The site on this target, a sensor histidine kinase from Nonomuraea, poses a problem of mixed chemistry. Its helices expose leucine, isoleucine and alanine side chains interspersed with arginines, so a binder has to cover a nonpolar surface while accommodating the positive charges around it.

Target sequence: MQQQLVALIAGLELARATGAGPAVLAGLREQARQTLADLRELAAGIHPSALSQGGLVEAVEERCSRLPVRTTVTSPPSLRARRFADQVEGAMYFTVSEAVANALKHAAAATIEVRLEQDGGRLRATVADDGKGFDPGAPARRGLATLADRLDALGGSLTVDSEPGKGTRVNAWVPVDG

The starting binder is a three-helix minibinder of 63 residues: SEAELFRQAMLELLLIFKDGSPESRREVKEIMGYVMSMFLSMPGASDEDFDEFFQMYDELMSQ

Predicted starting complex, target first:
Amino acid sequence: MQQQLVALIAGLELARATGAGPAVLAGLREQARQTLADLRELAAGIHPSALSQGGLVEAVEERCSRLPVRTTVTSPPSLRARRFADQVEGAMYFTVSEAVANALKHAAAATIEVRLEQDGGRLRATVADDGKGFDPGAPARRGLATLADRLDALGGSLTVDSEPGKGTRVNAWVPVDG
Amino acid sequence: SEAELFRQAMLELLLIFKDGSPESRREVKEIMGYVMSMFLSMPGASDEDFDEFFQMYDELMSQ
């Protein structure tokens, strides 16, 4: 796997140095796709770059597949086919991904619930776990702080509700024009 | 280290993006998506590495 990443880097470096056009870059994209596919087989997890291919809902569903805890993803059917600006899809996807990772790494949760919805010009994600929670004053969540800054820059918000013994709920939203 | 390899890949993508045509920029965005997904699939990713790599990803995707 490390060798495939090194080969990809060498290809990118050459493409930059020679000013390669989109056809060369498309070959590198296919190489990256194949490397990810190989990695997914090894890791027994599936984590496609679905944001470029399937949109936010599909990417979140793939992120939450094969987790070692019971995880549900709920979204209205109308949201599944929706595409949003790249920066919106990315910020929301990685917020969900980081919240799920925190639930797995830190919360000892038995269940995780992910809800995606669009309501009144807002795209919203909620990630709730039933783990041990934490004191929200503790400085342990750098990934979420960075994402909160990004959601604020997009005109939205990220909030975390957690108390020791009461699980954690991450709520994120951004305005969208539909 | 693997983190260093991901950093190098993302830096190359940012550099190609800077001067790329619209078609090249679309390809670079897709490559960045695959690279970020590879990183997320790796065991033991630190919060510091996530913060760094997401910032690089977001810089590219916000354009």
């Amino acid at each position: 796997m490390q060798q495939q990443l090194v080969a990809l880097i060498a290809g990118l470096e050459l493409a930059r140095a020679t000013g390669a056009g989109p056809a060369v870059l498309a070959g590198l994209r296919e190489q990256a796709r194949q490397t990810l596919a190989d990695l997914r087989e090894l890791a027994a997890g599936i984590h496609p770059s679905a944001l470029s291919q399937g949109g936010l809902v599909e990417a979140v569903e793939e992120r939450c597949s094969r987790l070692p805890v019971r995880t549900t993803v709920t979204s209205p059917p109308s949201l599944r086919a929706r595409r949003f600006a790249d920066q919106v899809e990315g910020a929301m996807y990685f917020t969900v991904s980081e919240a799920v990772a925190n639930a797995l790494k830190h919360a000892a949760a038995a269940t995780i619930e992910v809800r995606l919805e669009q309501d009144g010009g807002r795209l919203r994600a909620t990630v709730a776990d039933d783990g041990k929670g934490f004191d929200p004053g503790a400085p342990a969540r750098r990934g979420l702080a960075t994402l909160a800054d990004r959601l604020d820059a997009l005109g939205g918000s990220l909030t975390v509700d957690s108390e020791p013994g009461k699980g954690t709920r991450v709520n994120a939203w951004v305005p969208v024009d539909g | 280290s693997e983190a260093e390899l991901f950093r190098q890949a993302m830096l190359e993508l940012l550099l190609i993006f800077k001067d790329g045509s619209p078609e090249s920029r679309r390809e670079v965005k897709e490559i960045m998506g695959y690279v970020m997904s590879m990183f997320l699939s790796m065991p033991g990713a630190s919060d510091e590495d996530f913060d760094e790599f997401f910032q690089m990803y977001d810089e590219l995707m916000s354009q």

All structures and outcomes here come from prediction, with no assay behind them. Each design alters the reference, the best-ranked binder up to that point, and is compared with it.

## Design 1: position 12

For the p.Glu12Pro variant, we would expect binding on par with the reference. Binder Glu12, in helix 1, forms a salt bridge with target Arg16 but lies close to the like charge of target Glu13. Proline touches both, along with target Leu12, and removes attraction and repulsion together, which may cancel. The pose also shifts, exchanging contacts elsewhere. The substitution is not kept.

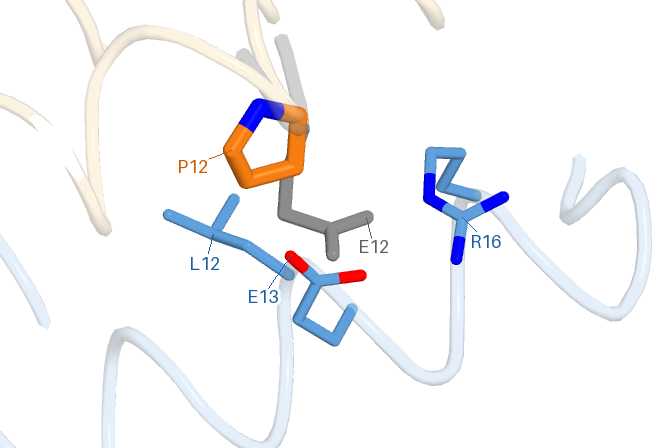
The p.Glu12Pro site with target Leu12, Glu13 and Arg16, the old binder overlaid on the new pose; close-ups show old side chains in gray, new ones in orange and target residues in blue. Throughout, dashed lines are the polar contacts of just the one model drawn; the text goes by what most predictions agree on, which may be fewer bonds.

## Design 2: position 27

In terms of binding, p.Glu27Asp presumably makes the binder inferior to the reference. Binder Glu27, in helix 2, lies against target Leu25, Ala26 and Arg29 and forms a salt bridge with that arginine. Aspartate, one methylene shorter, keeps the bridge but loses the packing, and binder Ile16 and Glu23 lose contact with target Leu25 and Pro22, respectively. Charge alone appears insufficient, and Glu27 stays.

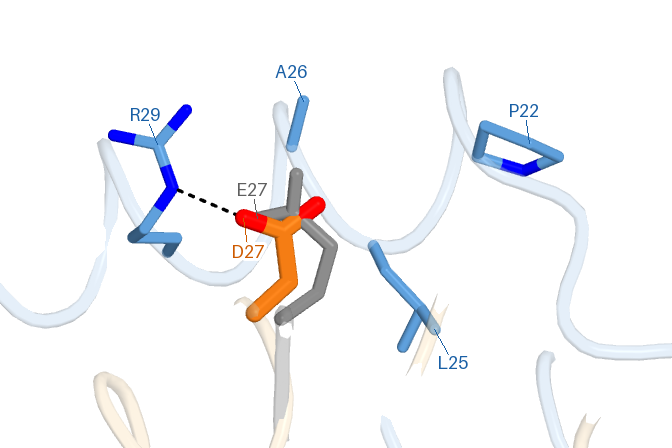
The p.Glu27Asp site with target Pro22, Leu25, Ala26 and Arg29.

## Design 3: position 62

With p.Ser62Val, the binder is predicted to bind about as strongly as the reference. Binder Ser62, at the end of helix 3, rests against target Gln87, whereas valine only grazes Gln87 and Arg150. Binder Phe54 gains a contact with target Thr146. This peripheral position seems to contribute little, and the serine is retained.

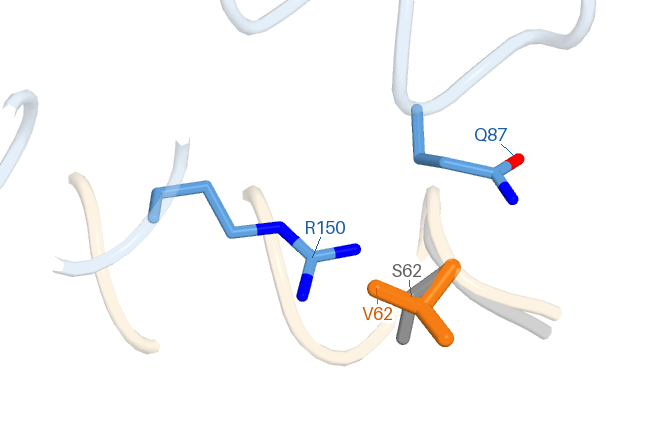
The p.Ser62Val site with target Gln87 and Arg150.

## Design 4: positions 38, 57 and 62

For the combination of p.Met38Ser, p.Tyr57Ala and p.Ser62Gln, we would expect weaker binding than for the reference. Binder Met38, in helix 2, fills a largely nonpolar patch formed by target Ala32, Thr35, Leu36 and Leu39, which the small, polar serine hardly reaches. In helix 3, Ala57 loses the tyrosine's contacts with target Gly90 and Phe94, Gln62 finds no lasting partner, and the overall pose shifts. Reduced nonpolar burial is a plausible cause, but no single substitution can be blamed. None is kept.

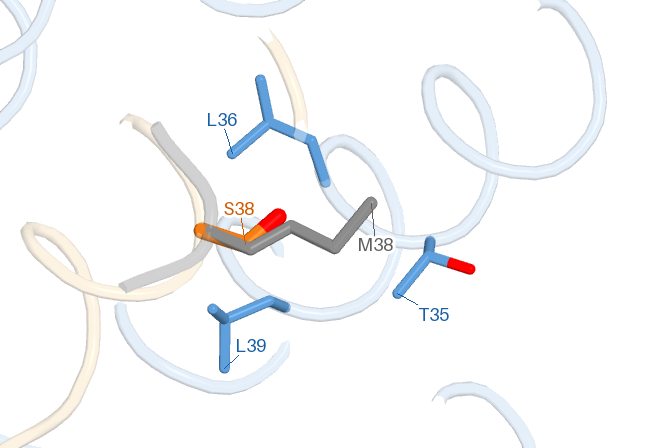
The p.Met38Ser site with target Thr35, Leu36 and Leu39, the old binder overlaid on the new pose.

## Design 5: positions 34, 36 and 38

Together, p.Tyr34Asp, p.Met36Tyr and p.Met38Phe presumably leave the binder far inferior to the reference in affinity. In the reference, binder Tyr34 spans target Arg29, Ala32, Arg33, Leu36 and Ser49, binder Met36 touches target Phe94, and Met38 occupies its nonpolar patch. The variant cannot be placed reliably, so its contacts are unknown. Aspartate may cover too little surface, or rigid rings may fit poorly where flexible methionines sat. The set is discarded.

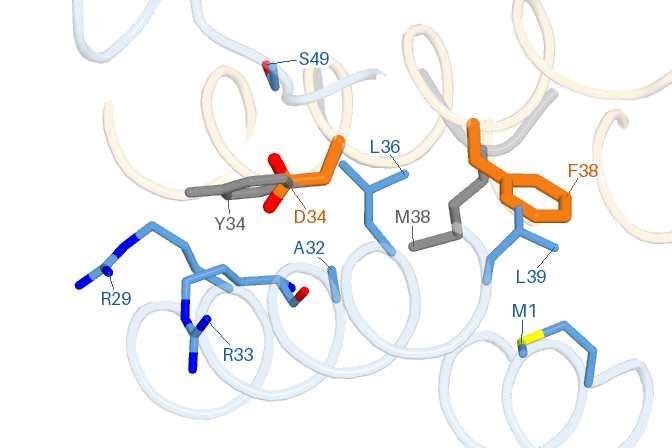
The p.Tyr34Asp and p.Met38Phe sites with target residues including Arg29, Ala32, Arg33, Leu36 and Leu39, the variant overlaid on the earlier pose.

## Design 6: position 6

The p.Phe6Gly binder is predicted to bind more weakly than the reference. Binder Phe6, in helix 1, rests on target Leu5, and glycine has no side chain to replace that contact. Binder Glu2 picks up target Met1, while binder Val28 loses target Leu25. Both the lost hydrophobic contact and glycine's low helix propensity could contribute. Phe6 stays.

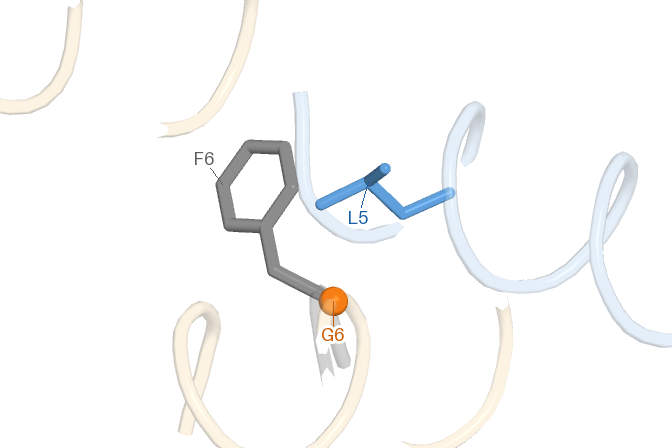
The p.Phe6Gly site with target Leu5.

## Design 7: positions 27, 31 and 48

For the variant carrying p.Glu27Trp, p.Ile31Val and p.Glu48Thr, we would expect much weaker binding than for the reference. No dependable pose emerges. The substitutions remove the charges that pair binder Glu27 with target Arg29 and binder Glu48 with target Arg142, and they shorten binder Ile31, which contacts target Leu28 and Arg29. Their separate effects are unresolved, and none is carried forward.

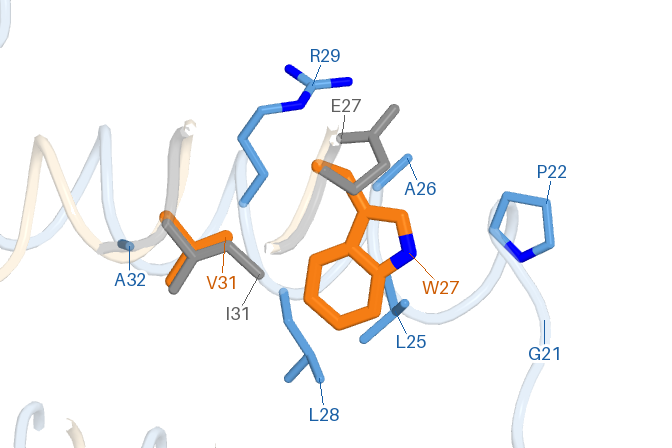
The p.Glu27Trp and p.Ile31Val sites with target residues including Leu25, Ala26, Leu28 and Arg29, the variant overlaid on the earlier pose.

## Design 8: position 27

On its own, p.Glu27Phe presumably makes the binder a far poorer partner for the target than the reference. Phenylalanine cannot form the salt bridge with target Arg29, its ring may crowd target Leu25 and Ala26, and the complex is no longer modelled with confidence. Taken with the aspartate result, this suggests that the position needs both the reach and the charge of glutamate. It also suggests that tryptophan could have sufficed to impair design 7. The reference is unchanged.

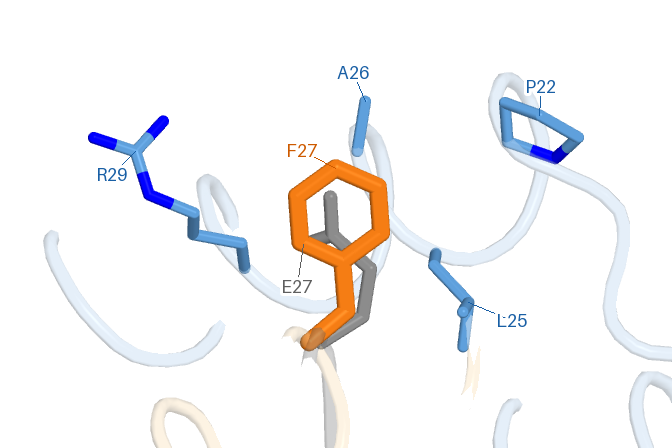
The p.Glu27Phe site with target Pro22, Leu25, Ala26 and Arg29.

## Design 9: position 51

With p.Asp51Ser, modelled binding is about as strong as that of the reference. Binder Asp51, in helix 3, touches target Arg142 and hydrogen-bonds to target Thr146. Serine preserves both interactions and also lies against Thr146, so a small polar group seems adequate without the charge. The substitution is not adopted.

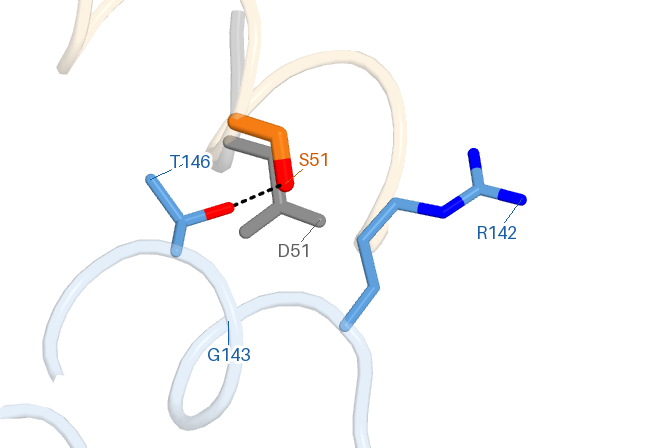
The p.Asp51Ser site with target Arg142, Gly143 and Thr146.

## Design 10: positions 27, 51 and 61

Combining p.Glu27Asp, p.Asp51Tyr and p.Met61Tyr, we would expect binding far weaker than that of the reference. The binder's placement becomes uncertain. Asp27 is already unfavorable alone, but the drop here is larger. The tyrosines may add to it, one replacing a small hydrogen-bonding partner of target Thr146 and the other a flexible side chain beside target Asp86. All three are dropped.

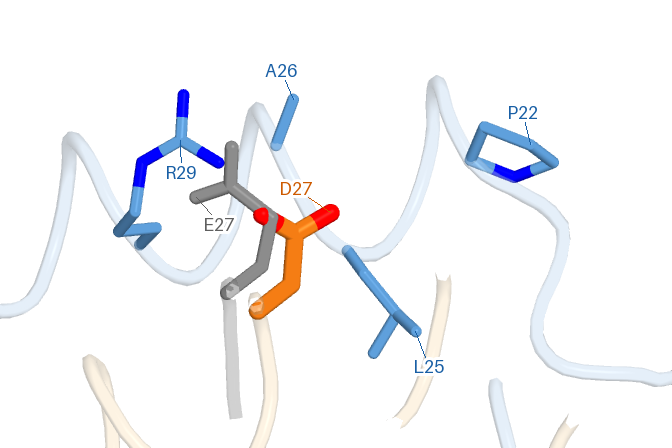
The p.Glu27Asp site with target Pro22, Leu25, Ala26 and Arg29.

## Design 11: position 37

In terms of binding, p.Ser37Glu presumably makes the binder superior to the reference. Binder Ser37, in helix 2, touches only target Leu36. Glutamate keeps that contact, forms a salt bridge with target Arg40, and both contacts and hydrogen-bonds to target Tyr93. These additions appear to outweigh the loss of contact between binder Val28 and target Leu25. As at position 27, a long acidic side chain combines packing with charge pairing. This design becomes the reference.

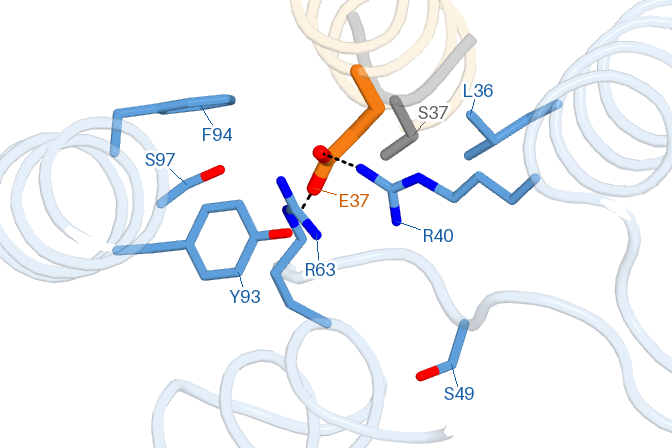
The p.Ser37Glu site with target residues including Leu36, Arg40 and Tyr93.

## Design 12: positions 15, 29 and 31

The binder with p.Leu15Lys, p.Lys29Arg and p.Ile31Pro is predicted to bind far more weakly than the reference. It has no trustworthy pose to inspect. Lysine introduces a positive charge where binder Leu15 lay against target Arg16, and proline may distort helix 2 where Ile31 met target Leu28 and Arg29. Arginine at binder position 29 conserves the charge that paired with target Asp86. The individual effects remain unknown, and the set is rejected.

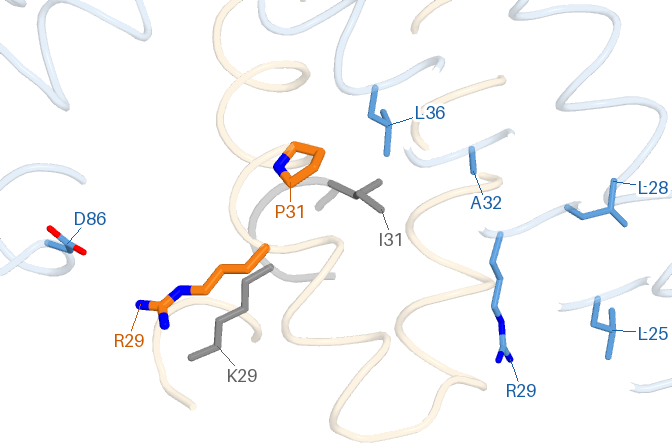
The p.Ile31Pro and p.Lys29Arg sites with target residues including Leu28, Arg29 and Asp86, the variant overlaid on the earlier pose.

## Design 13: position 50

For the p.Phe50His variant, we would expect stronger binding than for the reference. Binder Phe50, in helix 3, contacts target Gly143 and Leu147, whereas histidine merely brushes Glu98 and Gly143. Binder Asp47 no longer sits near the like charge of target Glu98, and binder Glu30 loses a contact with target Gln53. Relief of repulsion may help, but the contacts do not clearly explain the gain. This design becomes the reference.

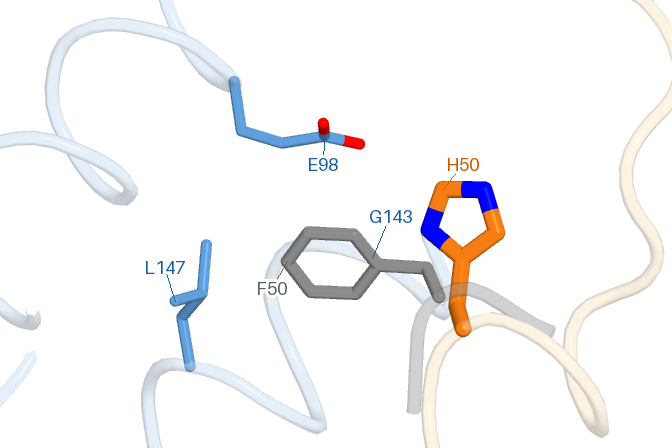
The p.Phe50His site with target Glu98, Gly143 and Leu147.

## Design 14: position 58

In affinity, p.Asp58Thr presumably leaves the binder level with the reference. In the current reference, binder Asp58, in helix 3, hydrogen-bonds to target Gln87. Threonine gives up that bond and leans on target Arg150 instead, apparently an even exchange. Asp58 stays.

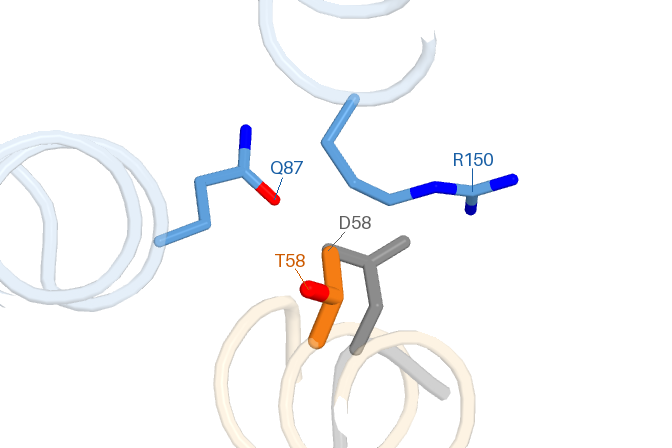
The p.Asp58Thr site with target Gln87 and Arg150.

## Design 15: positions 2, 8 and 54

With p.Glu2Met, p.Gln8Arg and p.Phe54Met, the binder is predicted to bind more strongly than the reference. In helix 1, binder Met2 settles against target Met1 and Gln2, where glutamate scarcely reached Met1. Binder Arg8 keeps the contact with target Ile9 and turns a hydrogen bond to target Glu13 into a salt bridge. In helix 3, Met54 loses the phenylalanine's contacts with target Phe94, Thr146 and Leu147, and the pose shifts. A firmer hold by helix 1 could explain the gain, although no substitution is tested alone. All three enter the reference.

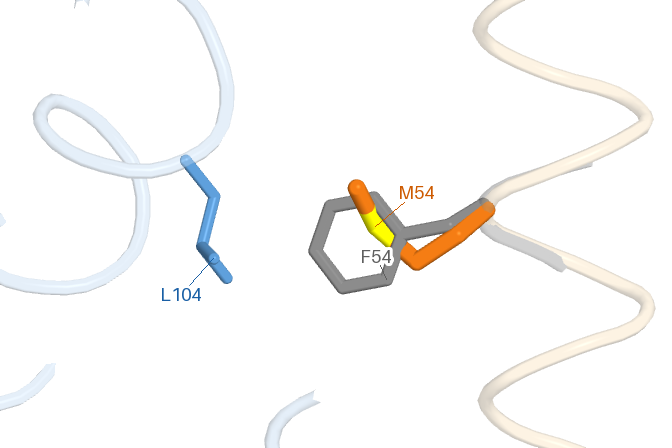
The p.Phe54Met site with target Leu104, the old binder overlaid on the new pose.

## Design 16: positions 5, 13 and 30

For the variant with p.Leu5Gln, p.Leu13Glu and p.Glu30Ala, we would expect much weaker binding than for the reference. Its binding mode is unresolved. In the reference, binder Leu5 nestles among target Gln2, Leu5, Val6 and Ile9, binder Leu13 meets target Leu12, and binder Glu30 pairs with target Arg29. Making two hydrophobic contacts polar while deleting a salt bridge probably accounts for the loss, in unknown proportions. None is kept.

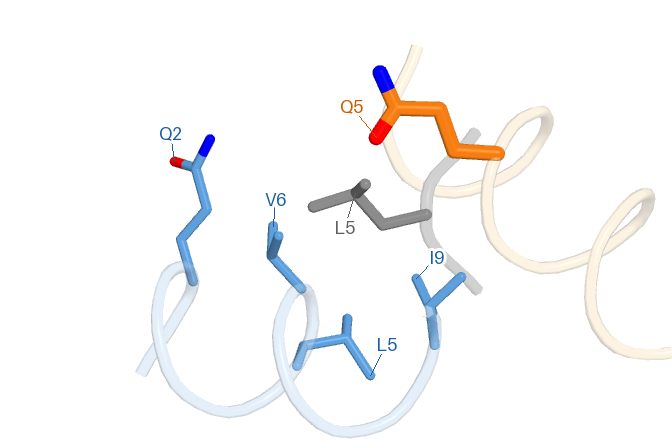
The p.Leu5Gln site with target Gln2, Leu5, Val6 and Ile9, the variant overlaid on the earlier pose.

## The resulting binder

The best binder overall is design 15, which carries p.Glu2Met, p.Gln8Arg, p.Ser37Glu, p.Phe50His and p.Phe54Met. Its interface is modelled with confidence, and it is predicted to bind far more strongly than the starting binder.

Final sequence: SMAELFRRAMLELLLIFKDGSPESRREVKEIMGYVMEMFLSMPGASDEDHDEFMQMYDELMSQ

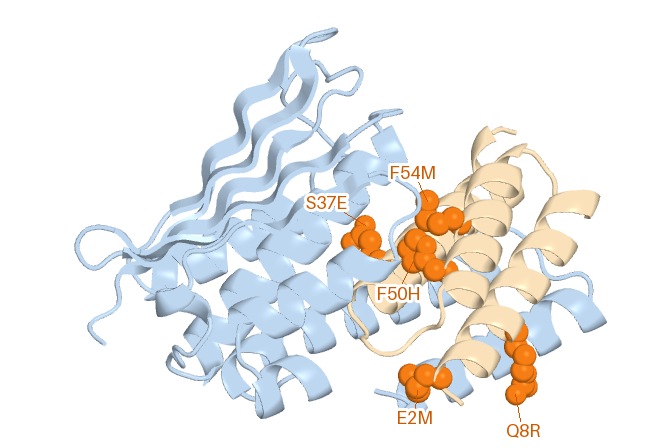
The whole final complex, with the target in pale blue, the binder in pale orange and side chains that differ from the start as orange spheres.

## What the predictions favor

The predictions favor an interface carried by binder helices 1 and 2. Nonpolar side chains at binder positions 5, 6, 9, 13 and 16 cover target Leu5, Val6, Ile9, Leu12 and Leu25, while binder Ile31, Tyr34 and Met38 cover the stretch from target Leu28 to Leu36. Of these, only Phe6 is tested alone.

Around this core, the favored charges complement the target: binder Glu27 and Glu30 pair with target Arg29, binder Glu37 with target Arg40, and binder Arg8 with target Glu13. The evidence is clearest for glutamate at positions 27 and 37. Helix 3 appears more permissive, tolerating single substitutions at positions 51, 58 and 62 and favoring histidine at 50. In the final pose its original contacts are gone, and His50 instead lies against target Arg66 and hydrogen-bonds to its backbone.

The predictions disfavor a shorter or aromatic side chain at binder position 27, and glycine at position 6. Less directly, since the evidence comes from combined substitutions, they argue against polar residues in the nonpolar core and proline in the middle of helix 2.